Researcher: Which surface of the sulfur relay protein TusB/DsrH from Acinetobacter does this nanobody cover? Both chains are numbered sequentially, with no antibody scheme.

The target is: MSNSTLYMIQASYAATAQVLEQLSQLYSENDQVILMGDAILAIEHPFLKQLKEIYILENEAQLLPQPDIANLKIINYAEFAELCLGFNRCISLK

The starting nanobody is: QVQLVESGGGLVQPGGSLRLSCAASGFTISEFRMTWVRQAPGKGPEWIADISKSGSINRDDSTKGRFTISRDNAKNTLYLQMTSLKPEDTALYYCLAFEIDDDTGGVGDKYRGPGTQVTVSS

A model of the two together, with the target as the first chain:
Amino acid sequence: MSNSTLYMIQASYAATAQVLEQLSQLYSENDQVILMGDAILAIEHPFLKQLKEIYILENEAQLLPQPDIANLKIINYAEFAELCLGFNRCISLK
Amino acid sequence: QVQLVESGGGLVQPGGSLRLSCAASGFTISEFRMTWVRQAPGKGPEWIADISKSGSINRDDSTKGRFTISRDNAKNTLYLQMTSLKPEDTALYYCLAFEIDDDTGGVGDKYRGPGTQVTVSS
């Protein structure tokens, strides 16, 4: 349990840019970000490229248009469950 | 209001057994992937097992001969039967629920309980 936040980006494709702008105002250095659903299509967004790491679930990673991203970590469900436990705050941005 | 409450933890001798329970309210556990994760002091979280909506079970290899996950949909309760307990099993055990769309793999709501302490000491 940490004071850091896990942000779960679950917005529609069209809404994701605005959601990432909101995140840039909330984000702290020790926070973590996971992209889900249609939001994974925004993987090349400049804000996301600045982060140390971003997460995507392996079952959704097949939808990536460009899977060769330096800060991308693809995780399975067991790793996702461990990640979620590591934060006392998990916030969905839709 | 959604709630997950773990229970059944406690102090047990090495070689002993415990059955952890996770009672859910405010949602139906059969619609979720139900999961046990533990965390020992000073260590990162460790996934133990999950049971899918259809009842399929996945277990971590290191504990699968000793720990059994199960659920009772009528009681809306998840269980972890632990046997042959060792001092290294000492941890806070958490119940997690994830709403996973079987068709897309997208994750909806998620819930977590406060955990139940298991202490294995002679």

Modeller: It covers a largely hydrophobic helical face, from target Tyr77 to Leu85, and neighbouring residues including Met8, Gln10 and Met36. The nanobody's framework lies against the helix, while CDR3 reaches across to the strands. Every structure and binding outcome here is computed, and none is measured. Each variant is compared with the template, meaning the best design so far.

Researcher: What is the predicted effect of F98L on binding?

Modeller: Strongly negative. Phe98, in CDR3, rests against target Tyr77, Phe80, Ala81 and Cys84, and with leucine there is no reliably modelled complex. Leucine is still hydrophobic, so the ring's size and flat shape probably matter. The starting design remains the template.

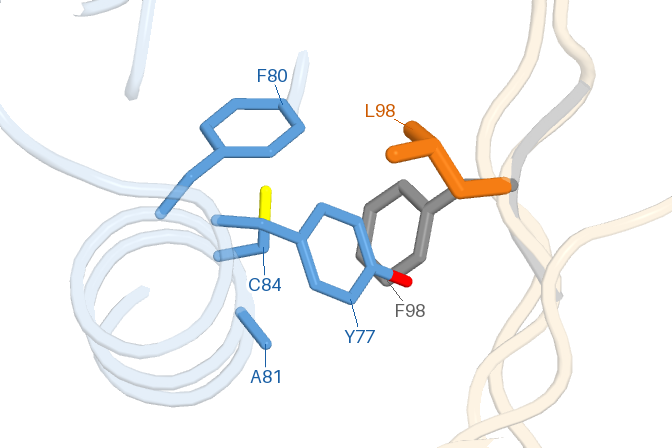
F98L is overlaid on the template's pose, with the old side chain gray, the new one orange, and target Tyr77, Phe80, Ala81 and Cys84 blue. Only one of the repeated predictions is pictured each time, with dashes for its possible hydrogen bonds; a bond that most other predictions lack is treated as absent in the text.

Researcher: Is predicted binding lower or higher after V107N?

Modeller: Much lower. Val107 in CDR3 hydrogen-bonds through its backbone to target Gln10 and nestles against Met36 and Phe80. The variant has no dependable placement, plausibly because a polar amide is poorly suited to those nonpolar neighbours.

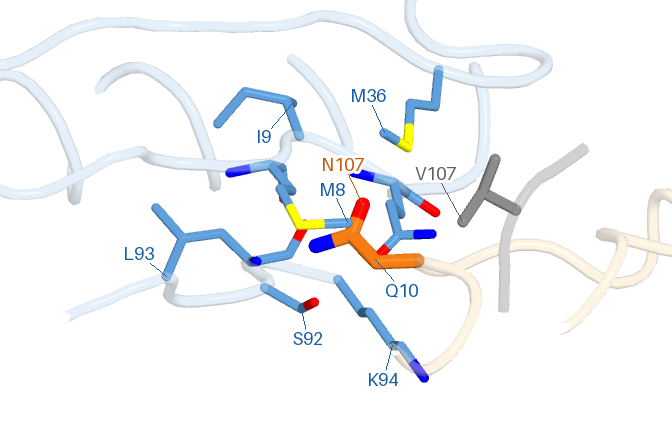
V107N is overlaid near target Met8, Gln10 and Met36.

Researcher: Is R33T+D50S+V107P expected to bind worse?

Modeller: Yes, far worse. Arg33 in CDR1 and Asp50 in CDR2 both lean on target Tyr77 in the template, and the variant finds no convincing position. Proline could distort the binder's backbone beside target Gln10, but the three changes cannot be judged separately.

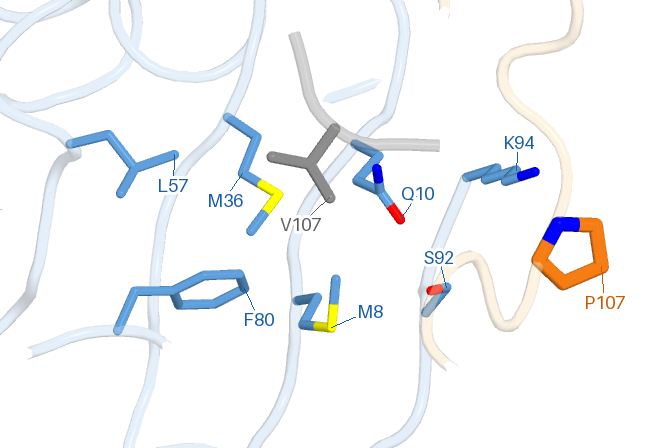
V107P is overlaid near target Gln10, Met36, Leu57 and Phe80.

Researcher: Does V107F make this a weaker binder in the predictions?

Modeller: Yes, much weaker. Valine's contacts with target Gln10, Met36 and Phe80 give way to an uncertain complex. Since a polar replacement and a large hydrophobic one both fare badly, this spot seems to need something compact as well as nonpolar.

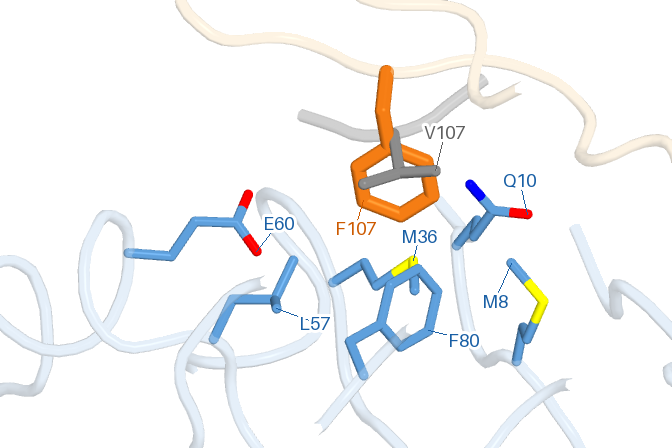
V107F is overlaid near target Gln10, Met36, Leu57 and Phe80.

Researcher: How does F98Y+G106A+G108R affect modelled binding?

Modeller: Very negatively. The variant cannot be placed with confidence. Tyrosine adds a hydroxyl where binder Phe98 meets the helix, and side chains appear on two CDR3 glycines, Gly106 skimming target Glu60 and Gly108 skimming Gln10. Any of these might crowd the interface.

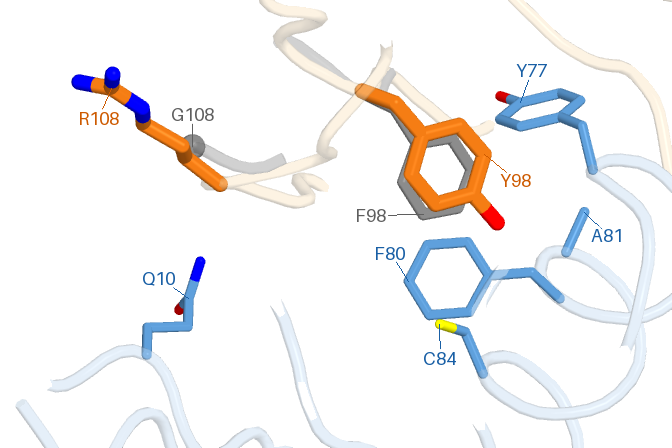
F98Y and G108R are overlaid near target Gln10, Tyr77, Phe80 and Cys84.

Researcher: With G108V alone, does computed binding fall or rise?

Modeller: It falls sharply. Binder Gly108 only grazes target Gln10, yet valine leaves no trustworthy arrangement. So slight a contact doesn't explain the loss, though the loop may need glycine's small size or backbone freedom.

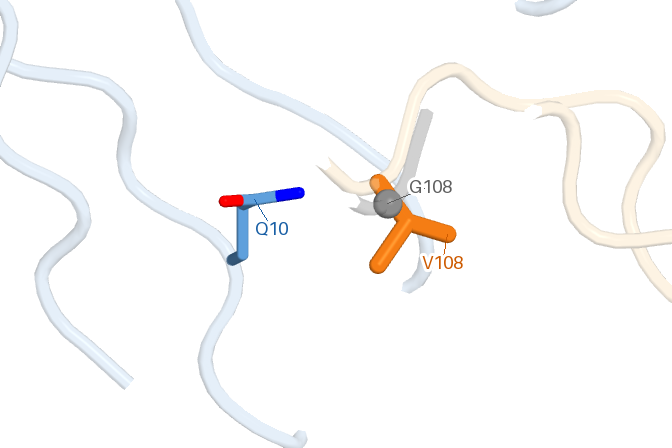
G108V is overlaid beside target Gln10.

Researcher: Is the F98V variant predicted to bind worse?

Modeller: Yes, by a wide margin. The ring that spans target Tyr77, Phe80, Ala81 and Cys84 is gone, and no clear binding mode emerges. Like leucine, valine probably cannot fill that space.

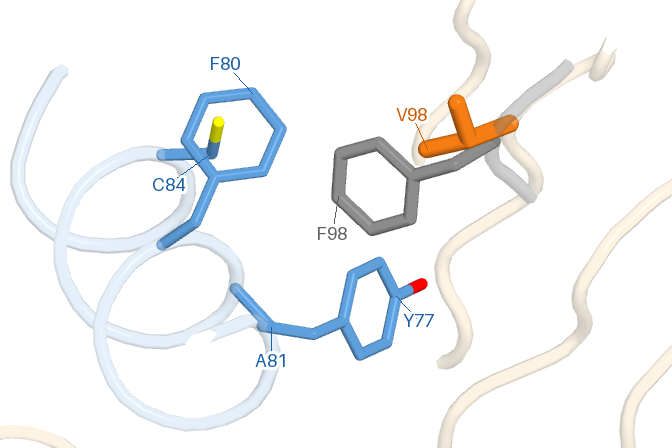
F98V is overlaid against target Tyr77, Phe80, Ala81 and Cys84.

Researcher: Does R33L weaken predicted binding?

Modeller: No, it strengthens it, and this variant becomes the template. Both arginine and leucine at this CDR1 position lie against target Tyr77. With the partner unchanged, the benefit may come from replacing a long, charged side chain with a nonpolar one near the aromatic ring.

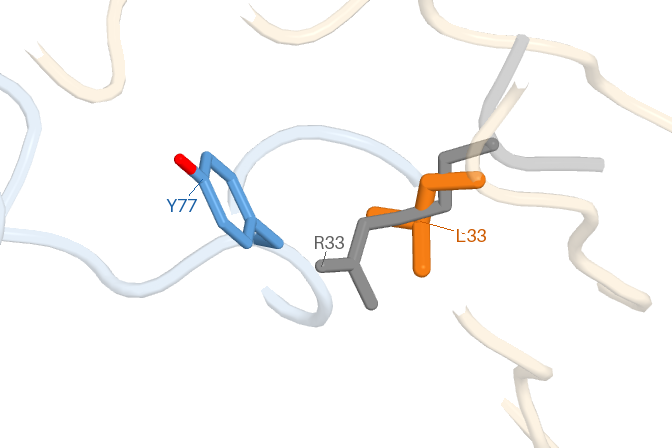
R33L is shown beside target Tyr77.

Researcher: What is the computed effect of L33R+G106I+K110M?

Modeller: Neutral, so the template stays. The restored Arg33 still meets target Tyr77, and Ile106 only brushes target Glu60. In CDR3, Met110 keeps lysine's contacts with target Cys84 and Cys90 but loses Met8. Since arginine alone ranks below leucine, the other two changes may together compensate for it.

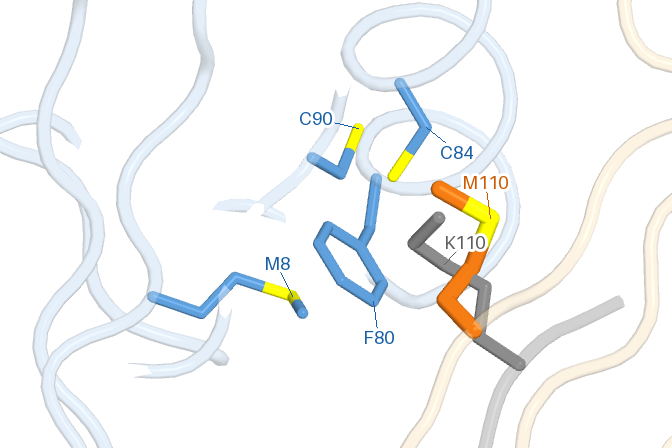
K110M is shown with target Met8, Phe80, Cys84 and Cys90.

Researcher: Is binding expected to be lower or higher after T104K?

Modeller: Far lower. Thr104 in CDR3 has only glancing contact with target Asn59 and Glu60, and the lysine variant has no credible docked position. A positive charge near glutamate might look attractive, and the contacts don't explain this result.

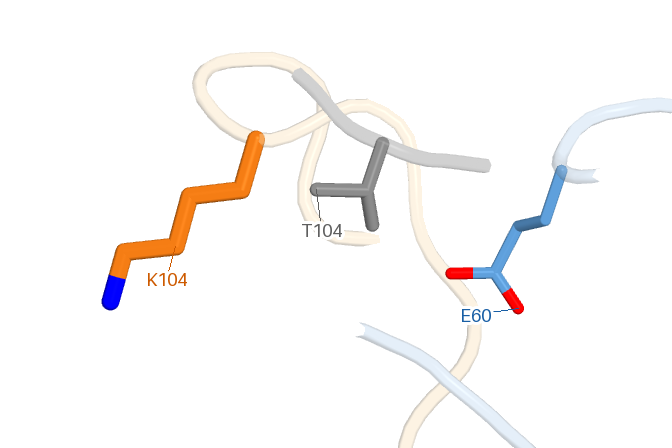
T104K is overlaid near target Glu60.

Researcher: Do the predictions have G106L binding worse?

Modeller: Yes, worse. Binder Gly106 lightly touches target Leu57 and Glu60, whereas leucine settles against Met36 and Gly37. Added contact need not help, and accommodating this side chain may strain the loop.

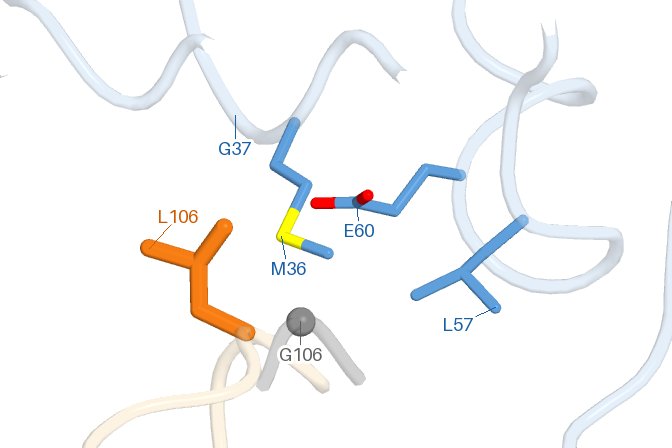
G106L is shown with target Met36, Gly37, Leu57 and Glu60.

Researcher: Does L33F+T35F+K110F give a weaker modelled binder?

Modeller: No, a stronger one, and all three changes carry forward. In CDR1, Phe33 lacks leucine's steady contact with target Tyr77, while Phe35 covers Tyr77 and Ala81 where threonine hardly reaches Ala81. Phe110 keeps lysine's target partners, Met8, Cys84 and Cys90, without the charge.

Elsewhere, binder Val37 gains contact with target Glu82, binder Val107 reaches target Leu57, and binder Arg112 hydrogen-bonds to the backbone of target Asn88. Fuller hydrophobic coverage is a plausible cause, but no single change can take the credit.

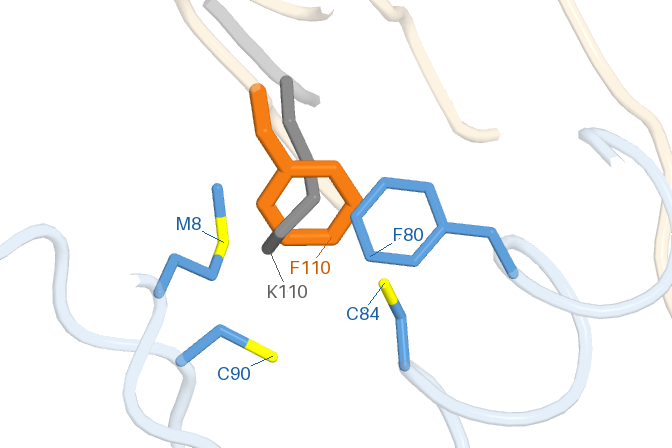
K110F is shown with target Met8, Phe80, Cys84 and Cys90.

Researcher: What effect is G105N predicted to have?

Modeller: A strongly negative one. The backbone of Gly105 in CDR3 hydrogen-bonds to target Tyr77. Asparagine loses that bond and merely skims target Asn59 and Tyr77. Glycine probably permits a close approach or a turn that asparagine disturbs.

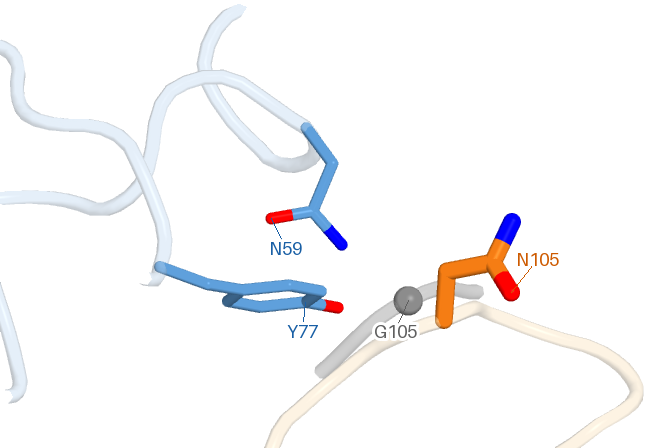
G105N is shown with target Asn59 and Tyr77.

Researcher: Is computed binding lower or higher with F110V?

Modeller: Higher, making this the new template. Phe110 contacts target Met8, Cys84 and Cys90, while valine keeps Met8 and trades the cysteines for Phe80. A compact, branched side chain seems to fit this hydrophobic patch more comfortably than a ring.

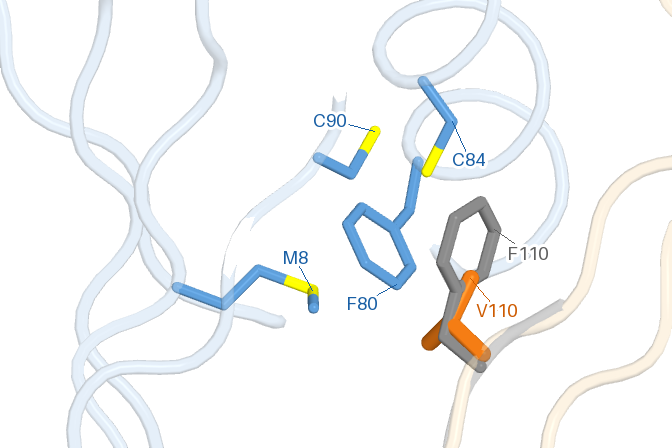
F110V is shown with target Met8, Phe80, Cys84 and Cys90.

Researcher: Should we expect G106S to bind worse?

Modeller: No, about equally in the predictions, so glycine stays. Serine hydrogen-bonds to target Glu60, where glycine only brushes Asn59 and Glu60. The new bond may do little more than replace bonds to water.

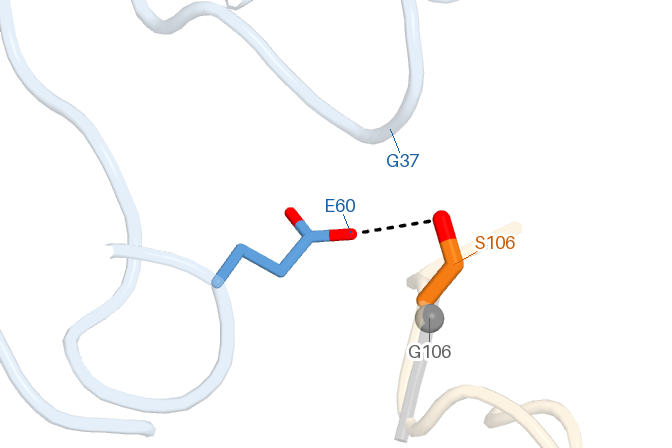
G106S is shown with target Gly37 and Glu60.

Researcher: Does G108A make predicted binding weaker?

Modeller: Yes, weaker. In this template, Gly108 makes a backbone hydrogen bond to target Gln10. Alanine loses it, retaining faint contact with Gln10 and Lys94. Binder Phe98 also shifts from target Cys84 to Tyr77, while binder Val110 picks up Cys84. Together with G108V, this suggests that even a small side chain unsettles the loop here.

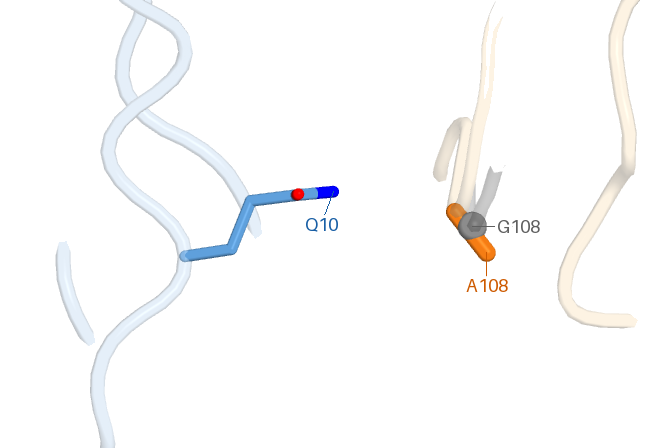
G108A is shown beside target Gln10.

Researcher: What is the modelled effect of F33P+F98L+G105I?

Modeller: Heavily negative. No well-defined complex remains. In the template, Phe33 scarcely meets target Tyr77, but Phe98 sits on the helix and Gly105 bonds through its backbone to target Asn59 and Tyr77. The earlier F98L and G105N results make those two positions suspects, though the blame cannot be apportioned.

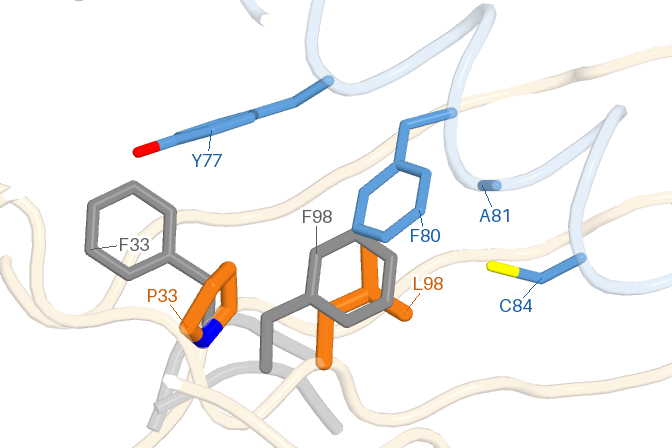
F98L and F33P are overlaid near target Tyr77, Phe80, Ala81 and Cys84.

Researcher: Does I100Y leave predicted binding lower or higher?

Modeller: Much lower. Either side chain at this CDR3 position contacts target Tyr77, but with tyrosine, binder Val37 loses target Glu82 and binder Leu96 loses target Leu85. The larger ring may tilt the nanobody away from the rest of the helix.

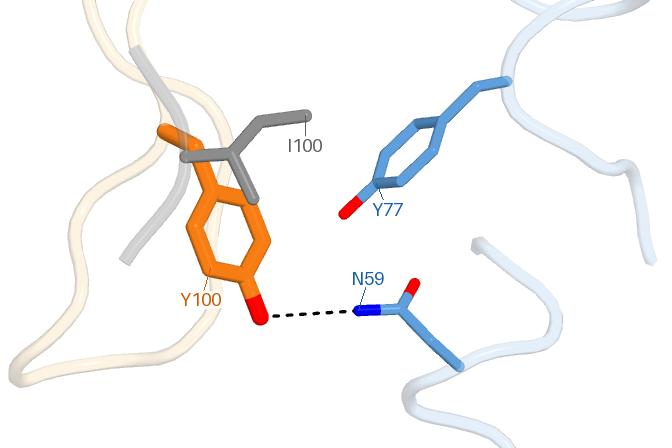
I100Y is shown with target Asn59 and Tyr77.

Researcher: Which design ranks best overall?

Modeller: The template carrying R33F+T35F+K110V relative to the start. It is predicted to bind far better than the starting design, with a confidently modelled interface.

Its sequence is: QVQLVESGGGLVQPGGSLRLSCAASGFTISEFFMFWVRQAPGKGPEWIADISKSGSINRDDSTKGRFTISRDNAKNTLYLQMTSLKPEDTALYYCLAFEIDDDTGGVGDVYRGPGTQVTVSS

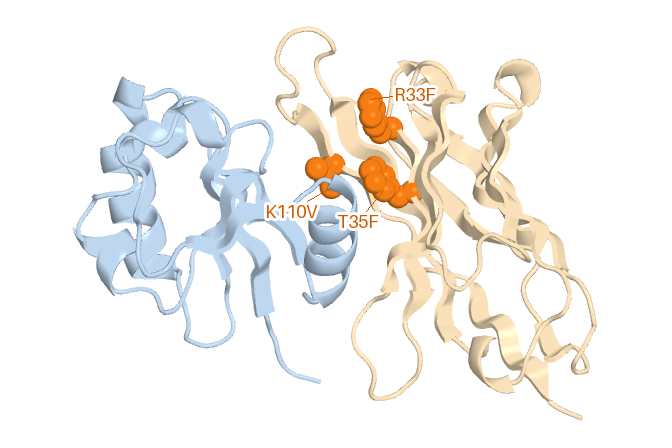
The whole final complex shows the target in pale blue and the binder in pale orange, with the side chains of R33F+T35F+K110V as orange spheres.

Researcher: What does this target want from a binder?

Modeller: The predictions favor closely fitted hydrophobic coverage. On the binder, that means an aromatic Phe98 against the helix, Ile100 beside target Tyr77, and compact valines at 107 and 110 around target Phe80. Binder Phe35 adds helix contact, though its contribution is never isolated, and position 33 appears to prefer a nonpolar residue to arginine.

Binder Val37, Pro45, Trp47, Tyr94 and Leu96 cover the helix around target Glu82 and Leu85, and binder Arg112 hydrogen-bonds to the backbone of target Cys84, Phe87 and Asn88. No variant tests alternatives at those positions.

The predictions also favor glycine at binder positions 105 and 108, whose backbones bond to the target, while 106 tolerates serine but does worse with leucine. They argue against shrinking Phe98, making Val107 polar or bulky, enlarging Ile100 to tyrosine, or putting lysine at 104.